Client: The target is an HNH endonuclease signature motif containing protein from Eubacteriales. Its site mixes oily and aromatic side chains with charges and exposed loop backbone. How does a binder cover the greasy parts while satisfying the polar ones?

The target sequence: MKKICPRCNRRLVSVSKKYCEVCEAKVNDRHKEYKKYRTDDKEQRFYSDPVWRCKRDKIKYLDNGYCLSCLDKHDIKSMDTVHHIVELKEDWNKRFDKDNLISLCESCHQVVHYKYKTIDKEQTQNELKAILRKFRDE

The starting minibinder, 69 residues long: SPELERIYRELQELINQLKDVKLTEKEREIAARFVREILKLIEAGDAEGAIILRKAFSHYVEKVLKEKQ

Computed backbone of the complex, before any changes:
Amino acid sequence: MKKICPRCNRRLVSVSKKYCEVCEAKVNDRHKEYKKYRTDDKEQRFYSDPVWRCKRDKIKYLDNGYCLSCLDKHDIKSMDTVHHIVELKEDWNKRFDKDNLISLCESCHQVVHYKYKTIDKEQTQNELKAILRKFRDE
Amino acid sequence: SPELERIYRELQELINQLKDVKLTEKEREIAARFVREILKLIEAGDAEGAIILRKAFSHYVEKVLKEKQ
């Protein structure tokens, strides 16, 4: 048994469904966009917070302003950013953990993000943690 | 400073480990850069910076010695 879709009033859909396939996709797209917006706002507030700036400066000092990934490759290069190895959206509770924070140059930071998306995120995270152990353990 | 004197001794020990090793031109350039930058930090009194670069140089020396076995 079928009904006219109550959102578009054009397509027939099974009475067991709320919307037709086209309208279901539009609702899902709007839901995904709303979730993305809320996450971006929370992270923007975090990065603007003076507490984060203080922690970032402590990490820069701990790494002496060097890109630790470059040091691991035997190259001496200044850092540009402090990267969260476990990302904010993965585990908010690790946002201030020094063992989750690594100084990187922009080039290495872009490579890490590329690897997170396209290769093996967990393996990349483990490689970064190994770099931390190499240079931060006294 | 006792800490800076220790770092300088450790740097000399790393240089000595490479003394009789046949280094490629690239390996000599990398080692020379580490030595220069560590000495700059020692002269500036920056023990923390000198420690991290000395660790990085130590790892590089270990890598080179393994490859030359």

Consultant: We can compare each candidate with the running best, initially that starting design. Every structure and binding outcome here is a computed prediction, not a measurement.

Client: Which direction does binding move with R33->L and Y60->Q in the binder?

Consultant: Sharply downward, by prediction. Binder R33 forms a salt bridge with target D75 and both touches I76 and hydrogen-bonds to its backbone, while binder Y60 rests against target H74. The candidate has no reliable modelled placement, and the two effects cannot be separated here.

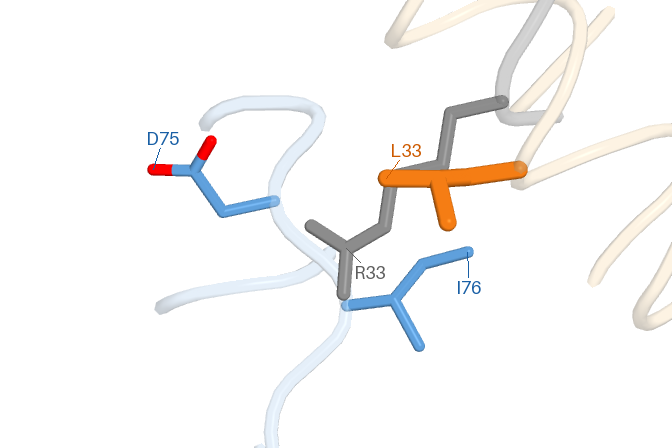
R33->L beside target D75 and I76, with the old side chain gray, the new one orange and target residues blue. Each close-up shows one of several predicted models, with close polar atoms joined by dashes; the discussion ignores those that don't recur across predictions.

Client: With K55->N, would the binder hold on more firmly?

Consultant: No, far less firmly, the prediction says. Binder K55 hydrogen-bonds to the backbone of target D137. Asparagine may be too short to reach, though the new geometry is uncertain.

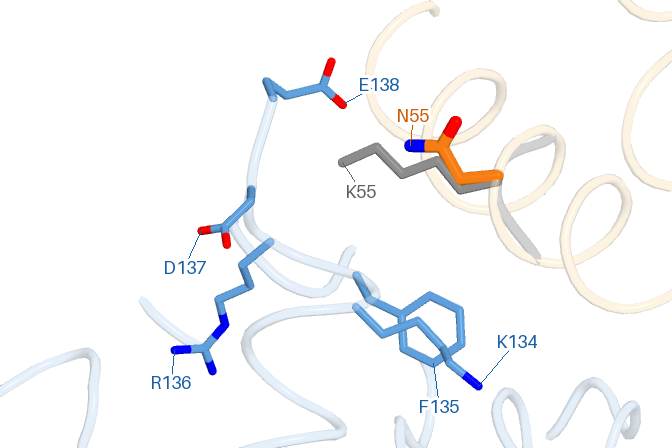
K55->N overlaid on the earlier pose, near target K134 through E138.

Client: What do F34->Q and Y60->R do to the strength of the complex?

Consultant: They greatly weaken it in the model. Binder F34 lies against target H74 and I76, and binder Y60 also meets H74. No dependable pose emerges, but replacing both rings with polar chains plausibly uncovers that patch.

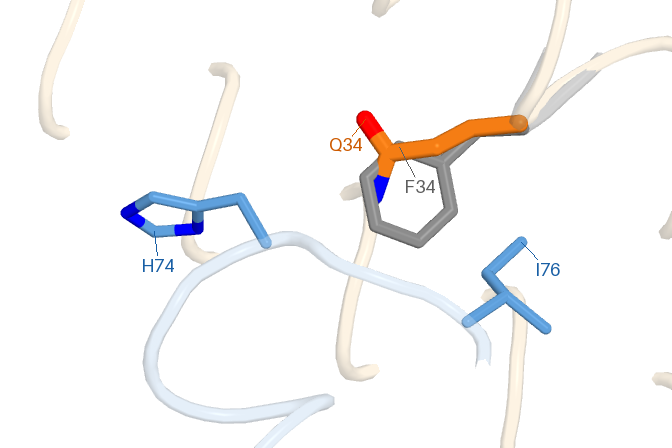
F34->Q overlaid on the earlier pose, with target H74 and I76.

Client: Is K55->N with H59->Q a gain in affinity?

Consultant: No, predicted affinity falls steeply. The pair alters the binder's contacts with target D137 and K134, and where the replacements sit is unresolved. K55->N is already costly alone, so this says little about position 59.

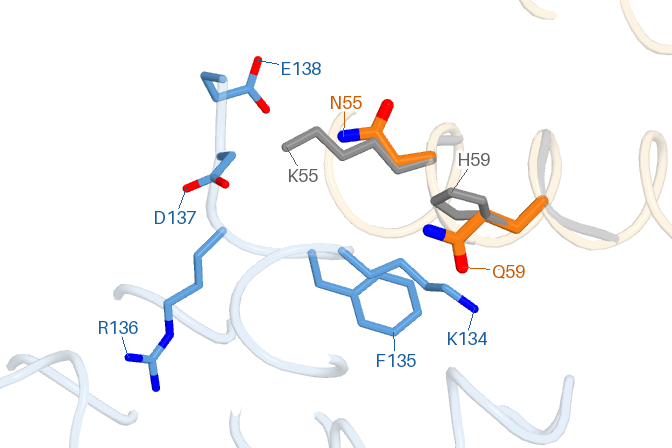
K55->N and H59->Q overlaid on the earlier pose, along target K134 through E138.

Client: Is F34->W neutral for binding?

Consultant: No, it is predicted to be very detrimental. Tryptophan keeps the contacts with target H74 and I76 and adds L71, but binder R33 and L53 stop packing against I76. The larger ring seems to gain its contact at its neighbours' expense.

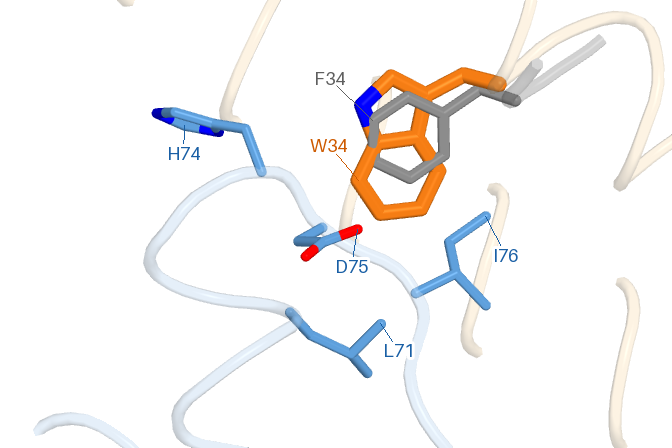
F34->W among target L71, H74, D75 and I76.

Client: Relative to the running best, would L53->H raise or lower binding?

Consultant: Lower it greatly, by prediction. Binder L53 nestles against target Y66 and I76. Polar histidine probably suits that oily surface poorly, although no trustworthy pose shows how.

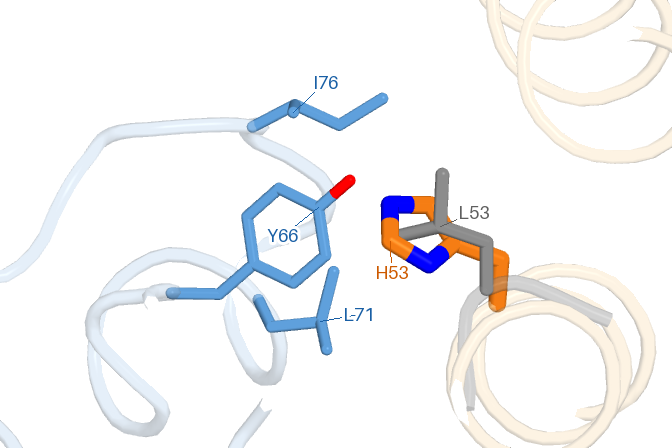
L53->H near target Y66, L71 and I76.

Client: Which way does binding move with H59->Q alone?

Consultant: Far downward in the model. Binder H59 leans on target K134, and a flat ring may cover lysine's hydrocarbon stem better than flexible glutamine does. The candidate's own placement is unclear.

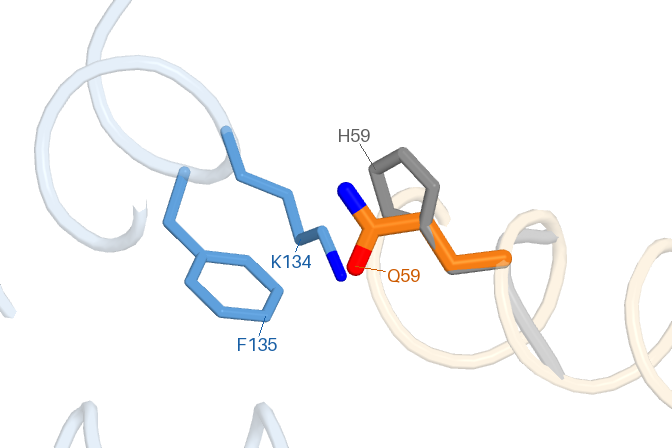
H59->Q overlaid on the earlier pose, beside target K134 and F135.

Client: Would E48->Y, I52->W and Y60->N give a firmer hold?

Consultant: No, a much looser one is expected. Binder Y48 still touches target Y61, now hydrogen-bonding to its backbone. Binder W52 keeps isoleucine's contacts with target D63, Y66, L71 and F135, adds N64 and L68, and bonds to L62's backbone. Binder N60 adds a hydrogen bond to target H74. However, binder K55 loses its bond to target D137. That loss may matter, but the otherwise richer contacts do not explain the drop.

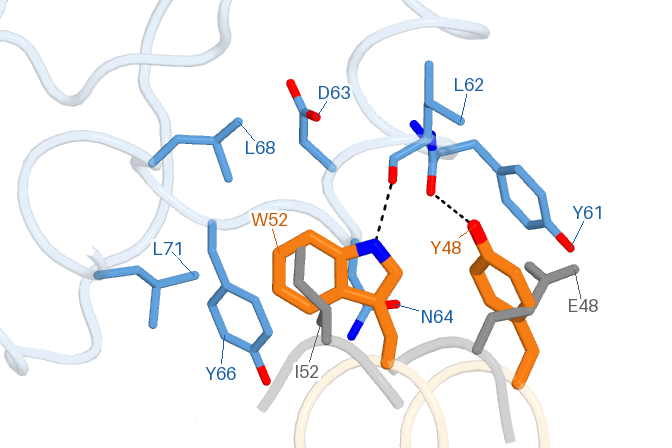
I52->W and E48->Y with target Y61 through N64, Y66, L68 and L71.

Client: What do F34->M and L41->A do to the complex?

Consultant: They weaken it severely, as computed. Binder F34 gives up its ring against target H74 and I76, whereas binder L41 only grazes target Y66. That makes position 34 the likelier cause, but neither change is isolated and the pose is uncertain.

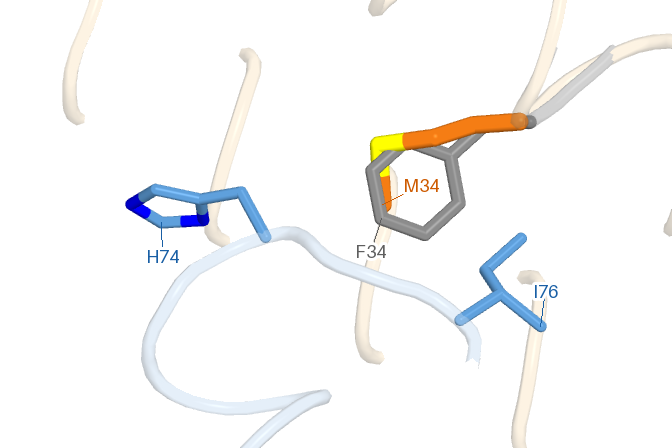
F34->M overlaid on the earlier pose, next to target H74 and I76.

Client: Do H59->Y and Y60->T improve affinity?

Consultant: No, predicted affinity is about unchanged. Binder Y59 retains target K134, bonds to its backbone and reaches F135. Binder T60 still touches target H74 and adds a hydrogen bond. Both could be neutral, or a gain could offset a loss. The starting design remains the running best.

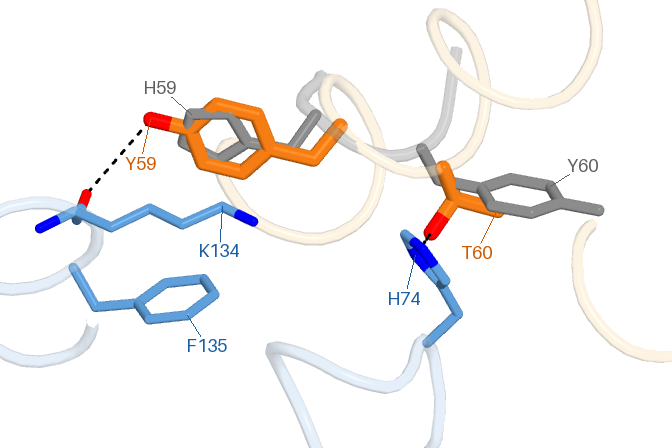
H59->Y and Y60->T with target H74, K134 and F135.

Client: Is R33->K with D46->T neutral?

Consultant: No, it is predicted to be beneficial, and both changes carry forward. Binder K33 still touches target I76 but lacks arginine's salt bridge and backbone bond. Binder loop position 46 only brushes target N64, before and after. Meanwhile, binder L53 gains target L71, and binder K55 gains target F135. Closer packing may outweigh the lost polar bonds, though neither change can take sole credit.

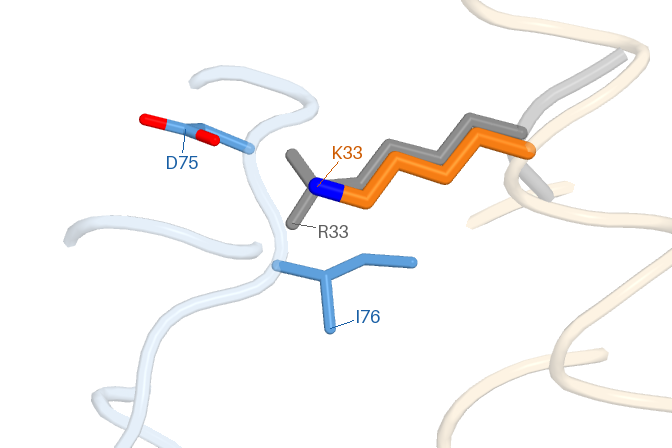
R33->K beside target D75 and I76.

Client: Against this running best, should Y60->Q raise or lower binding?

Consultant: Lower it, by a wide predicted margin. Glutamine still meets target H74, but binder K63 loses that residue and binder K55 loses its packing with target F135. Tyrosine may help seat the binder's third helix, which carries all three positions.

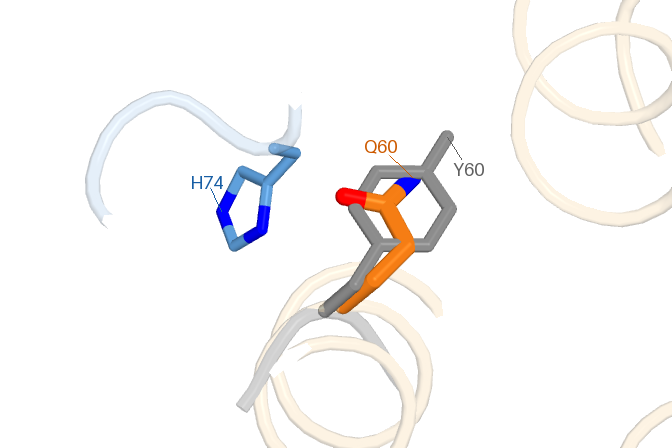
Y60->Q against target H74.

Client: Where does binding go with E48->R?

Consultant: Upward in the model, so R48 joins the running best. It preserves glutamate's hydrogen bonding and packing with target Y61 and also reaches L62. The longer chain probably covers more surface, and its positive charge may suit nearby target D63, although no salt bridge appears.

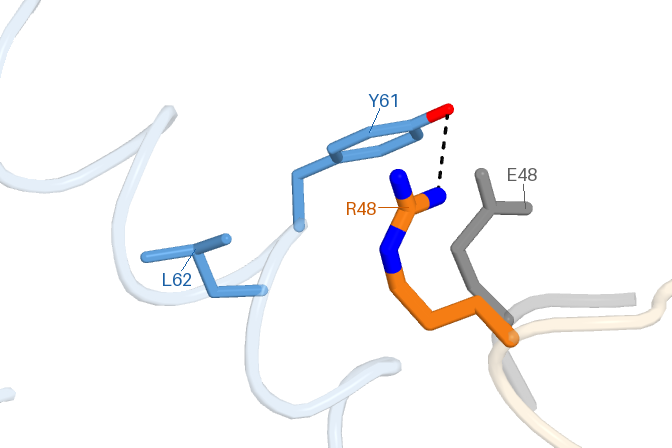
E48->R with target Y61 and L62.

Client: Would the binder grip more firmly with E37->R, A56->L and Y60->F?

Consultant: No, its predicted grip is far weaker. The original residues touch target I76, F135 and H74, respectively. Leucine might crowd F135, or the charge reversal might be unfavorable, but without a credible pose the cause stays open.

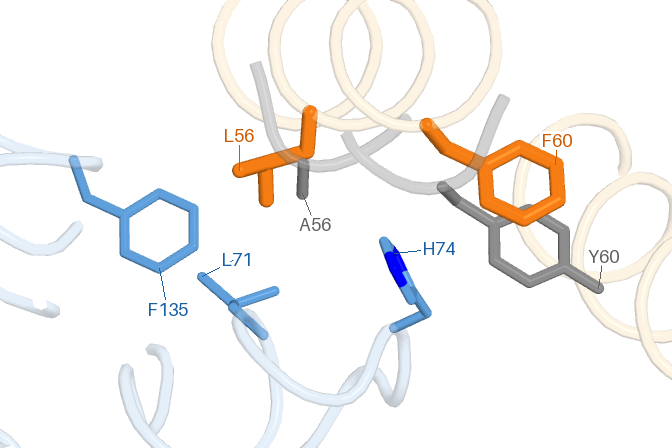
A56->L and Y60->F near target L71, H74 and F135.

Client: What do T46->N, I51->R and H59->Y do to the complex's strength?

Consultant: They are predicted to strengthen it, and all three carry forward. Binder N46 turns a glancing contact with target N64 into a hydrogen bond, and binder R48 now bonds there too. Binder Y59 spans target K134 and F135, where histidine meets only K134. Binder position 51 goes from no steady contact to skimming target E138. The new bonds and broader ring are plausible contributors, in unknown shares.

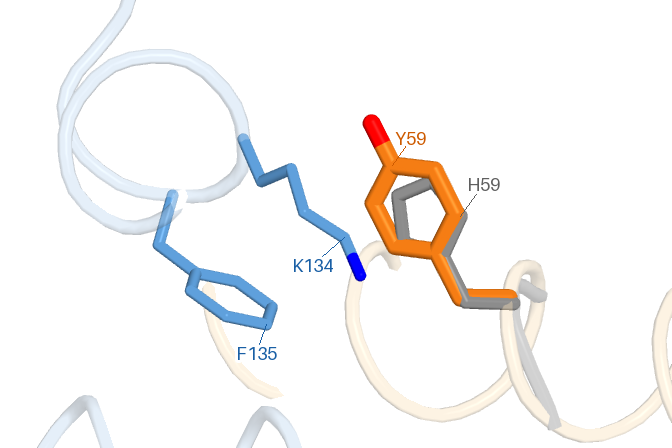
H59->Y beside target K134 and F135.

Client: Do Q17->M, K19->A and Y60->F bring a gain in affinity?

Consultant: No, computed affinity stays about level, and the running best stands. Binder positions 17 and 19, in the first helix, make no lasting target contact either way. Binder F60 meets target H74 as tyrosine does, suggesting that the hydroxyl is dispensable.

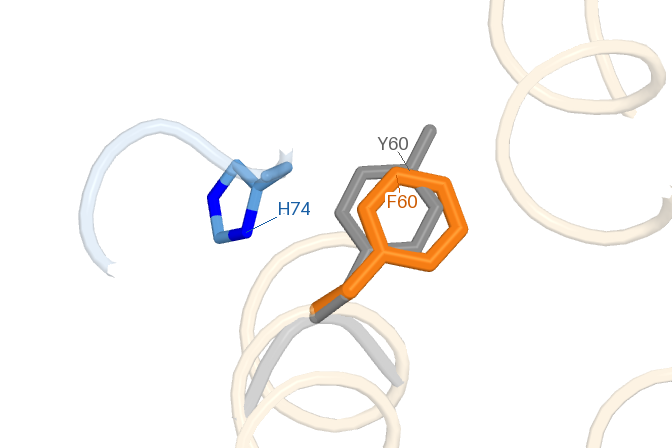
Y60->F against target H74.

Client: Are R48->E, I52->H and K55->R neutral together?

Consultant: No, they are expected to be highly detrimental. Binder E48 keeps a hydrogen bond to target Y61 but loses the packing with Y61 and L62 and the bond to N64. Binder H52 adds target N64 and L71 to isoleucine's D63 contact, while binder N46 and L53 lose those same partners, possibly through competition. Binder R55 still bonds to target D137 but trades F135 packing for a bond to K134's backbone. Undoing the favorable change at 48 probably explains part of the fall.

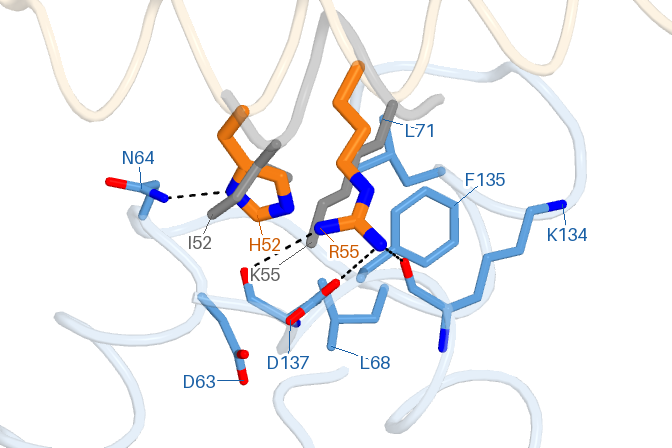
I52->H and K55->R among target D63, N64, L71, K134, F135 and D137.

Client: Which design ranks highest overall?

Consultant: The one carrying R33->K, D46->N, E48->R, I51->R and H59->Y, predicted to bind far better than the start, with a confidently modelled interface.

Its sequence: SPELERIYRELQELINQLKDVKLTEKEREIAAKFVREILKLIEAGNARGARILRKAFSYYVEKVLKEKQ

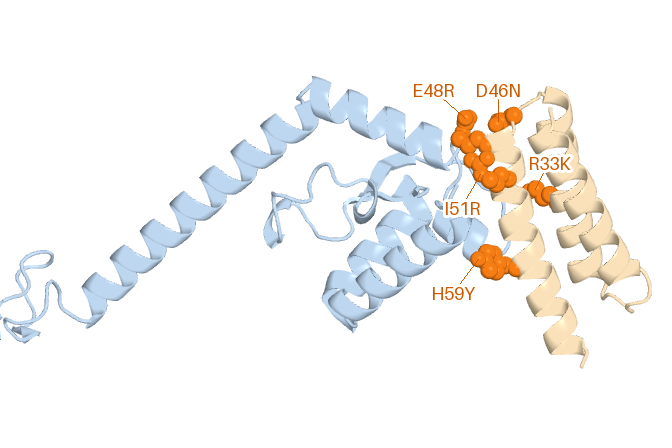
The whole final complex, with the target pale blue, the binder pale orange and side chains that differ from the start as orange spheres.

Client: So what does this target want from a binder?

Consultant: The predictions favor a nonpolar centre of well-matched size: binder F34 and L53 over target Y66, L71, H74 and I76. Binder K33 and E37 flank target I76, binder I52 meets target D63, and the binder's small A56 sits against target F135, though none of those four is varied alone. At binder position 60, tyrosine or phenylalanine suits target H74, and threonine is tolerated alongside Y59.

Around that centre, they favor binder side chains that combine reach with hydrogen bonding: R48 for target Y61, L62 and N64, and K55 for target F135 and the D137 backbone. A ring at binder position 59 covers target K134, and binder N46 offers target N64 another polar partner.

They disfavor tryptophan at binder position 34, histidine at 53, asparagine at 55 and glutamine at 59 or 60, and they caution against adding contacts that displace those of neighbouring residues.